# Designing a nanobody against a Bradyrhizobium sigma factor

The target is a sigma-70 family RNA polymerase sigma factor from an unclassified Bradyrhizobium, possibly a single domain of the protein. Sigma factors direct bacterial RNA polymerase to promoters.

Target sequence: MSLNPNDDRKKFATVVAPYLADAHAFARWLTHNRADAEDVVQEACIRAFRALPRFSGPNARAWLLTIVRNTAFTLLRKKRPRLWSALTN

The binding site is mostly helical and draws on the target's N-terminal stretch and a segment further along the chain. The binder is a 118-residue nanobody, numbered sequentially rather than by an antibody scheme.

Starting nanobody: EVQLVESGGGLVQPGGSLRLSCTASGMVGDDDIMGWYRQAPGNQRELAATIYGSDDTFYADSVKGRFTISRDKNTVYLQMNSLKPEDTAVYYCHLWEFLDGYDIRFYWGQGTQVTVSS

Folding the sequences together gives this model.
Amino acid sequence: MSLNPNDDRKKFATVVAPYLADAHAFARWLTHNRADAEDVVQEACIRAFRALPRFSGPNARAWLLTIVRNTAFTLLRKKRPRLWSALTN
Amino acid sequence: EVQLVESGGGLVQPGGSLRLSCTASGMVGDDDIMGWYRQAPGNQRELAATIYGSDDTFYADSVKGRFTISRDKNTVYLQMNSLKPEDTAVYYCHLWEFLDGYDIRFYWGQGTQVTVSS
């Protein structure tokens, strides 16, 4: 097997985990809701870990925040259609 | 489901020391990530220190050389020396729990107050 999640766990610790606070702040700014922001961050971290084998750098923070934004937009589109309309109009 | 219980916060004078501890209530993998974030009033939560496994550590520049993170199984410690008023914050333990495959979950503790004041 060419992929091994255990090999990527240390990479997660250096690429993703240091930017958790930034991810929370950005998710909070996008969702205007603490509970939604926590859901966004948890899902974004899952997505980031799954995408991590393909991440080659150099900007880990921007890469993570892009995933956070996309995750937040998915959540808002489904759960908060009025807020989603305001953000996109 | 994992719960995190912090202890060791308190009031100290500038130049003093405190040792925080945080124990995870469930099974925690040897390669899980534990650490400490802090939040001063009016600010966002920020990284203080993290440890991957037993010995891979990261520190914020603002605490490097003064704080030491260490881990013994399910318990993570933060030794805080040469404390400054700027270190006053609620300190939150966190855990990144690696699950099967590429699945991961994170947890926060409820926080412990550290106050550095004359």

Nothing here is measured: all structures and binding effects are computational predictions. Each design alters the running best and is compared with it, and every substitution is in the binder.

## CDR3 and the face around target F12

The first design combines F58W and F98E, and it is predicted to underperform the starting nanobody by a wide margin. Binder F58, in CDR2, has no stable contact at this stage, while F98, in CDR3, lies against target R9, F12 and F49. The variant cannot be placed reliably on the target. Putting a carboxylate between aromatic rings is a likely cause, though the paired substitutions leave that unproven. Neither is kept.

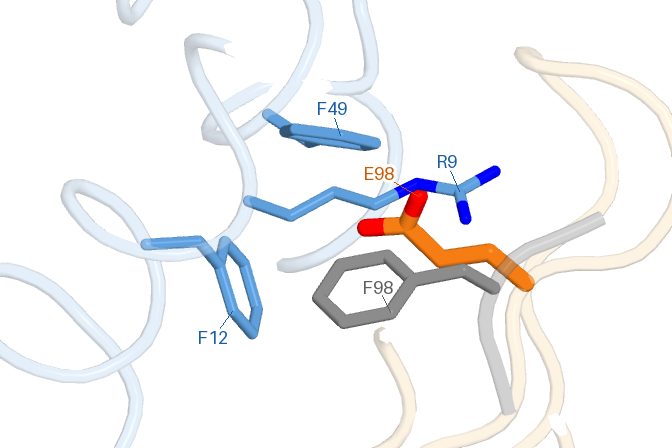
F98E near target R9, F12 and F49, with the variant laid onto the earlier pose; in the close-ups, old side chains are gray, new ones orange and target residues blue. Here and below, any dashes link polar atoms that lie close in one sampled model; only those that persist from model to model count as bonds in the text.

With D103N and I104L in place, the binder is expected to bind better. D103 only grazes target I46 and F49, whereas N103 hydrogen-bonds to target R50, and binder Y102 gains a backbone hydrogen bond to that same arginine. L104 retains the isoleucine's contacts with target F12, I46 and F49, though not C45 in this model. The loop may sit more comfortably, but the gain cannot be assigned to either substitution. Both enter the running best.

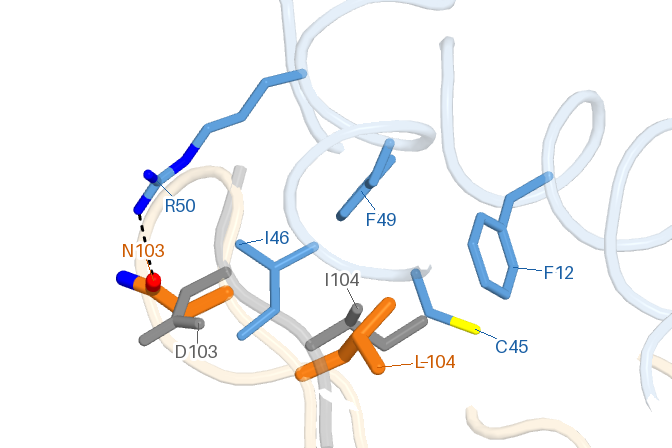
D103N and I104L with target F12, C45, I46, F49 and R50.

According to the structural model, Y102G decreases binding. The tyrosine rests against target D8, F49 and R50 and hydrogen-bonds to D8; glycine keeps only the backbone bond to R50. Binder L99 also loses its backbone bond to target R9, and binder Q44 leaves target A25. New contacts from binder Y52 to target N6 and binder D56 to target K10 apparently do not compensate. The ring probably both covers the surface and steadies the loop, and Y102 stays.

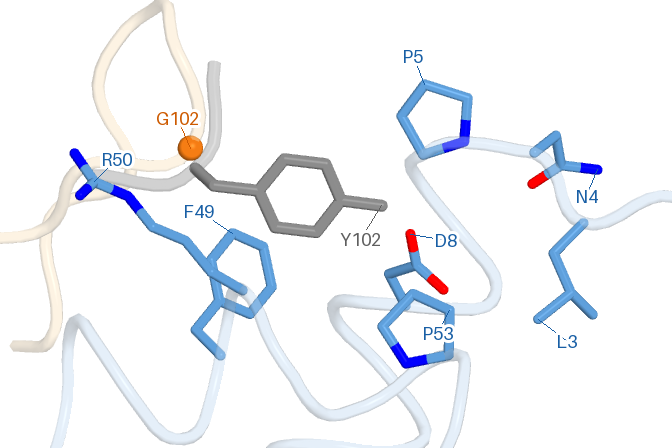
Y102G with target L3, N4, P5, D8, F49, R50 and P53.

Should L104R be made, predicted recognition of the target deteriorates sharply. Leucine sits among target F12, I46 and F49, and the arginine variant yields no dependable pose. A long, charged side chain would have to give up its water to enter this nonpolar patch, which plausibly explains the result. L104 is retained.

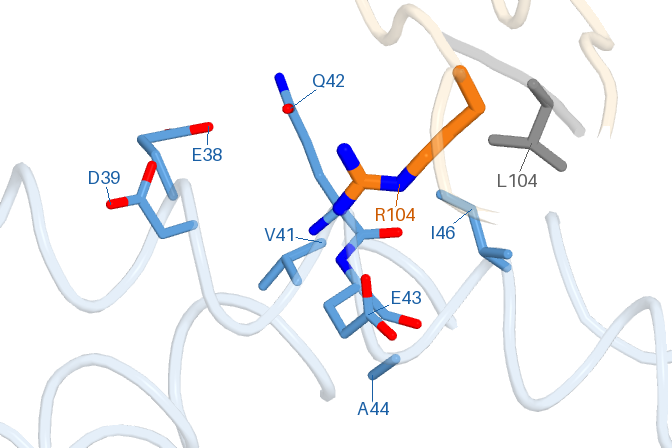
L104R, laid onto the earlier pose, with target E38, D39, V41, Q42, E43, A44 and I46.

## The base of CDR3 and its surroundings

Applied to the running best, W96E strongly disfavors binding in the model. The tryptophan contacts target F12, L20 and C45, and with glutamate the bound arrangement becomes uncertain. None of those neighbors offers a carboxylate a countercharge, so burying it is probably costly. The substitution is dropped.

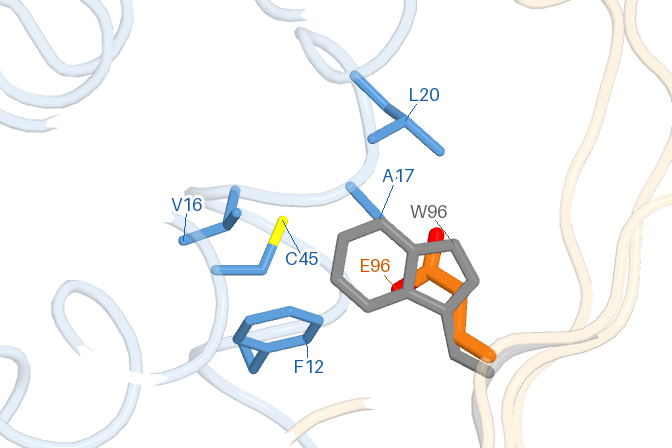
W96E, laid onto the earlier pose, with target F12, V16, A17, L20 and C45.

The model suggests that W96T leaves affinity far higher than before. Threonine itself only brushes target F12, giving up the tryptophan's contacts with L20 and C45. However, binder F106 now reaches target F12 and C45 and forms a backbone hydrogen bond to Q42. The bond from binder N103 to target R50 disappears, so the improvement does not depend on it.

The likely reading is that the bulky indole keeps the later part of CDR3 away from the target. Threonine frees that space without bringing the charge that glutamate does. A residue with extensive contacts can therefore still be an obstacle to its neighbors. W96T is carried forward.

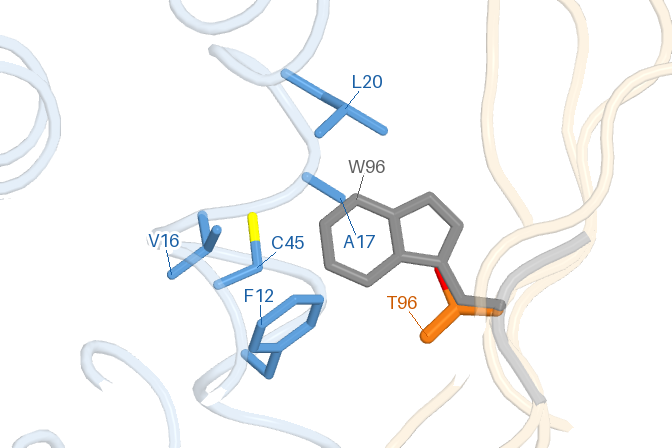
W96T with target F12, V16, A17, L20 and C45.

The design carrying D100S roughly matches the running best in predicted binding. Neither aspartate nor serine makes a lasting contact with the target, so the charge at this CDR3 position seems to matter little. D100 remains.

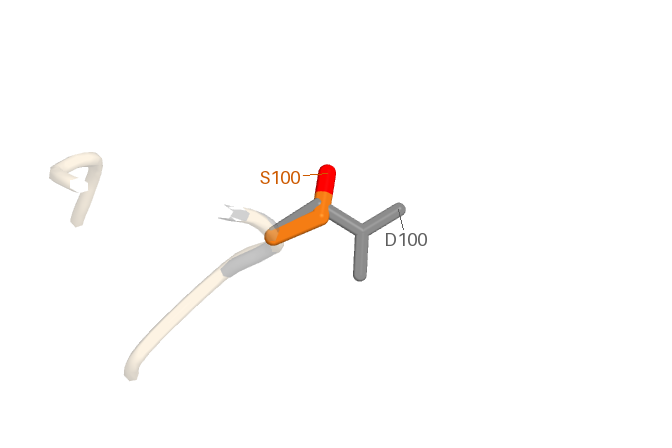
D100S, with no target residue close enough to be drawn.

With F106L, the binder is predicted to bind better. Phenylalanine touches target F12, L20, V41, Q42 and C45; leucine's side chain contacts narrow to V41 and C45, and the backbone bond to Q42 survives. Meanwhile, binder T96 settles against target F12 and the framework's R45 meets target A21. A smaller hydrophobic side chain may let the surrounding surfaces close together. F106L joins the running best.

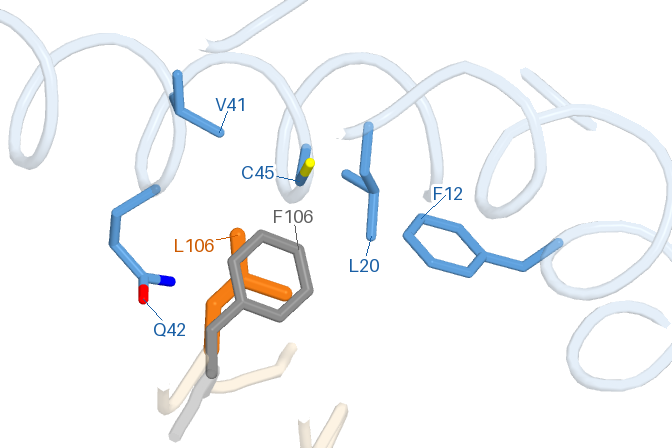
F106L with target F12, L20, V41, Q42 and C45.

In the model, H94E leaves binding essentially unaffected. Histidine and glutamate both lie against target L20. Perhaps the glutamate touches through its methylene groups while its charge stays in water, an option it may lack at position 96. H94 is kept.

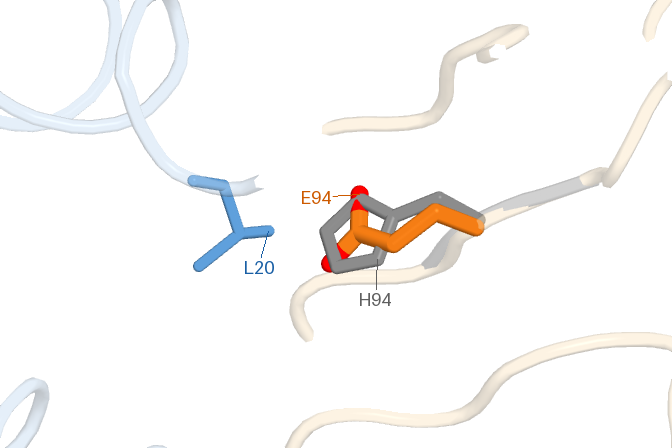
H94E beside target L20.

## Around target R9 and the I46–F49 patch

When F98E is made alone, predicted recognition falls steeply. The phenylalanine's contacts with target R9, F12 and F49 give way to a complex with no trustworthy pose. The nearby arginine might look like a partner for glutamate, but any such attraction seems unable to replace the aromatic packing. This substitution could by itself account for the first design's result, although the background now differs. F98 stays.

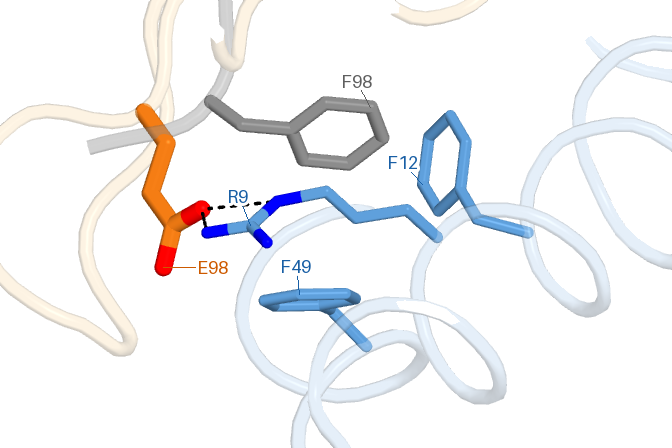
F98E with target R9, F12 and F49.

D31S, in CDR1, is computed to be about neutral for binding. Aspartate rests against target R9 and forms a salt bridge with it, while serine offers a hydrogen bond. An exposed ion pair competes with water, which may be why a neutral polar partner does about as well. The running best keeps D31.

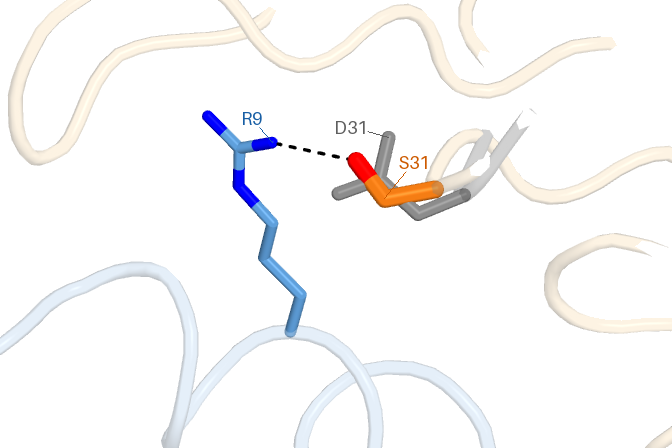
D31S beside target R9.

The model puts affinity with N103Y and L106M lower than before. Y103 lies against target I46, where asparagine only skims I46 and F49. M106 trades target V41 for L20 while keeping C45 and the backbone bond to Q42. These contacts do not explain the decline, and neither substitution is tested alone. Both are discarded.

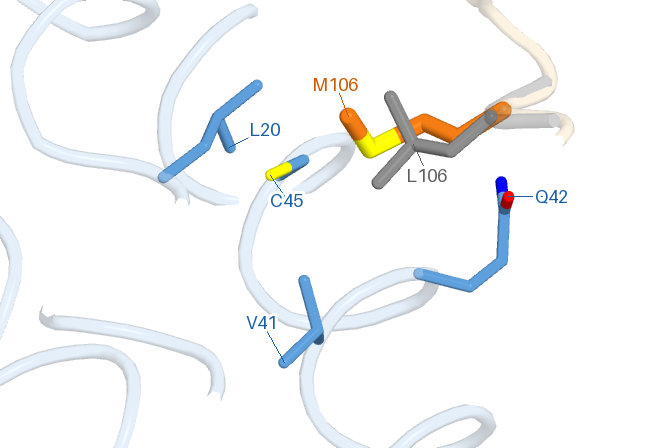
L106M with target L20, V41, Q42 and C45.

The Y52F design, altered in CDR2, is predicted to perform on a par with the running best. Both rings contact target R9, K10 and A13, so the hydroxyl appears dispensable. The contact between binder R45 and target A21 lapses without evident cost. Y52 is retained.

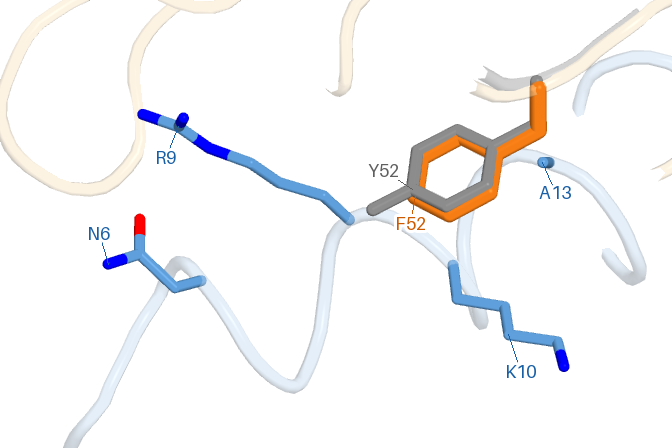
Y52F with target N6, R9, K10 and A13.

With L104H in place, the binder is expected to bind far worse. In the running best, leucine now contacts target F12, C45, I46 and F49 and makes a backbone bond to Q42. Histidine keeps that bond and touches C45 and I46, but loses the phenylalanines. Binder Y102 also loses target P53 and its backbone bond to R50, and binder Y37 parts from target L20. As with arginine, a polar side chain seems ill suited here, and the disturbance spreads beyond it. L104 stays.

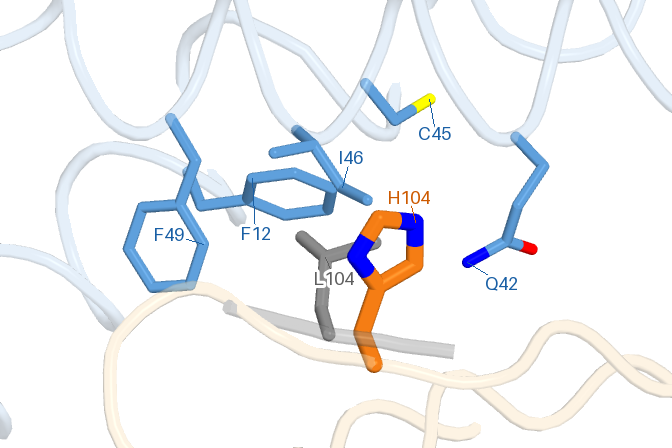
L104H with target F12, Q42, C45, I46 and F49.

According to the model, L99I makes little difference to binding. Either residue hydrogen-bonds to target R9 through its backbone, an interaction that need not depend on how the side chain branches. The substitution is not adopted.

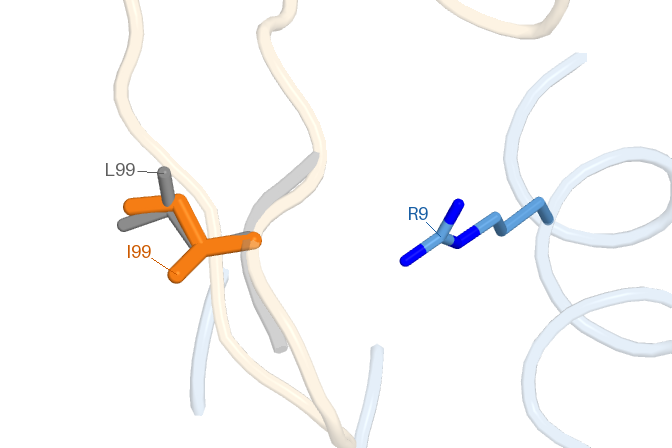
L99I beside target R9.

If D31N and L104A are made together, predicted recognition worsens. N31 loses the salt bridge and only brushes target N6 and R9. A104 keeps the backbone bond to target Q42 but is too short to reach F12, C45, I46 or F49. Since serine is tolerated at position 31, the emptied hydrophobic patch is the likelier cause, though this pair does not isolate it. Neither is kept.

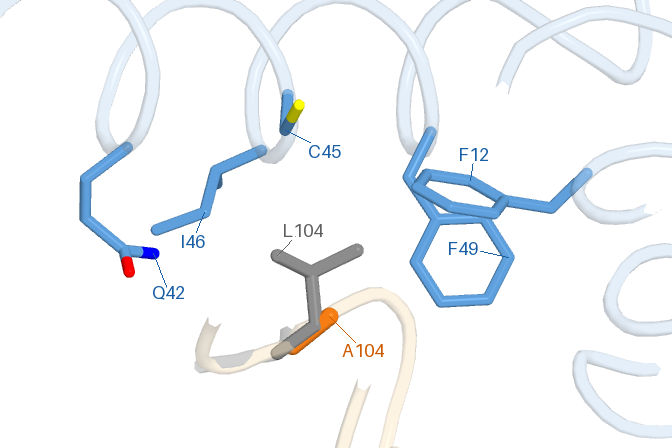
L104A with target F12, Q42, C45, I46 and F49.

## CDR2 and the edge at target K10 and P18

Applied together, D56Q and F58N are roughly binding-neutral in the prediction. Q56 still touches target K10 but lacks the aspartate's salt bridge. F58 rests on target P18 in the running best, and asparagine scarcely reaches it. Both interactions appear peripheral, and the running best is unchanged.

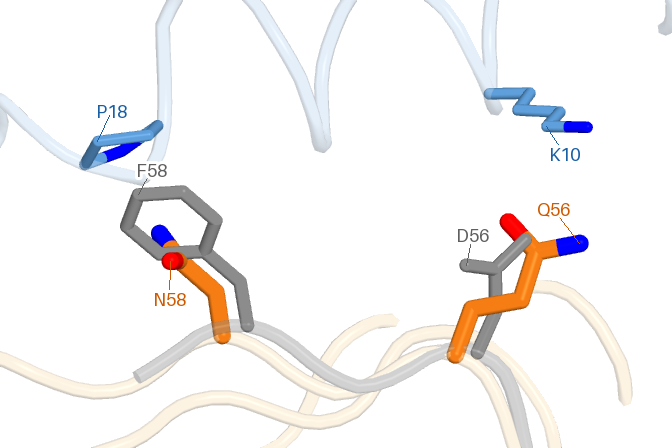
D56Q and F58N with target K10 and P18.

The model suggests that F58M with L99N leaves affinity about where it was. Methionine keeps the contact with target P18 and adds T14, to no clear benefit. N99 preserves the backbone bond to target R9, again suggesting that the main chain does the work there. Neither substitution is carried forward.

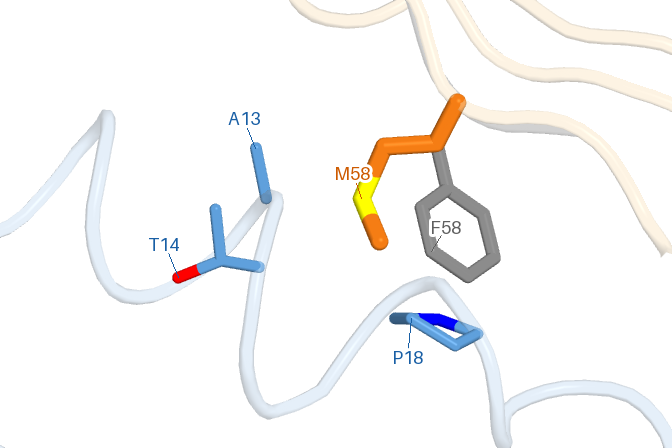
F58M with target A13, T14 and P18.

The Y52D design approximately matches the running best in computed binding. Aspartate gives up the ring's contact with target R9, stays against A13 and forms a salt bridge with K10. The ion pair may offset the lost packing, since this position, unlike 98, accepts a carboxylate in place of a ring. Y52 remains.

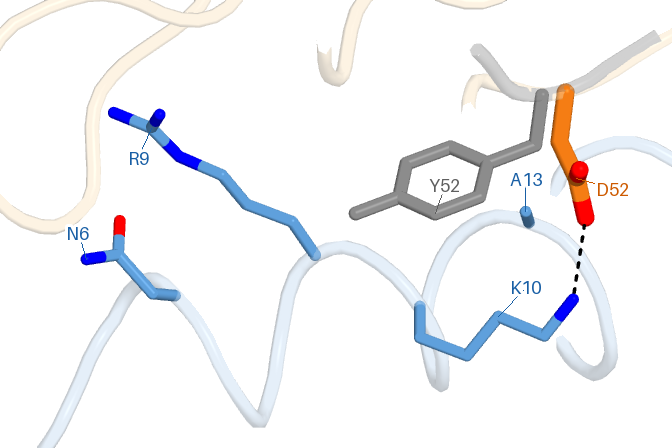
Y52D with target N6, R9, K10 and A13.

## The resulting design and what the target favors

The best design overall carries W96T, D103N, I104L and F106L, all in CDR3. It is predicted to bind far better than the starting nanobody, and its interface is modelled with confidence.

Final nanobody: EVQLVESGGGLVQPGGSLRLSCTASGMVGDDDIMGWYRQAPGNQRELAATIYGSDDTFYADSVKGRFTISRDKNTVYLQMNSLKPEDTAVYYCHLTEFLDGYNLRLYWGQGTQVTVSS

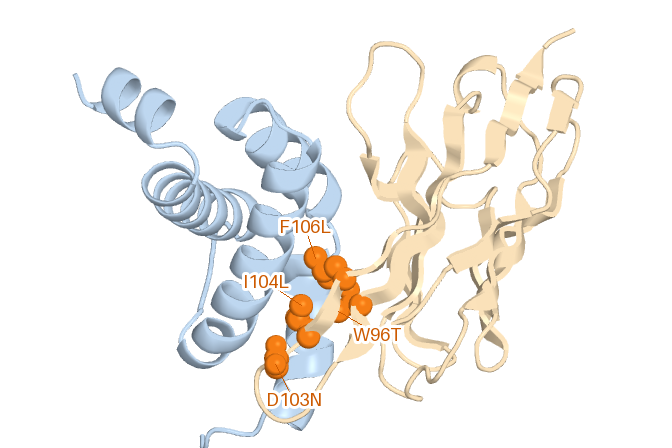
The final complex, with the target pale blue, the binder pale orange and side chains that differ from the start as orange spheres.

The predictions favor a CDR3 that fits closely over the nonpolar face formed by target F12, V41, C45, I46 and F49. Binder F98 supplies an aromatic ring against target R9, F12 and F49, and L104 supplies a medium-sized aliphatic side chain beside it. Y102 extends the interface toward target P5 and P53, with hydrogen bonds to D8 and R50. Size needs restraint at the base of the loop, where threonine at 96 and leucine at 106 are preferred to the original aromatics. In that arrangement, the backbones of binder 104 and 106 both bond to target Q42.

The edge is more permissive. Binder positions 31, 52, 56, 58, 94, 99 and 100 each accept at least one replacement with little predicted change, and none of those replacements brings a clear gain. The models argue against glutamate at 96 or 98, arginine or histidine at 104, glycine at 102 and, less certainly, alanine at 104. They favor keeping charge at the rim and filling the center with uncharged side chains that leave room for the whole loop to reach the target.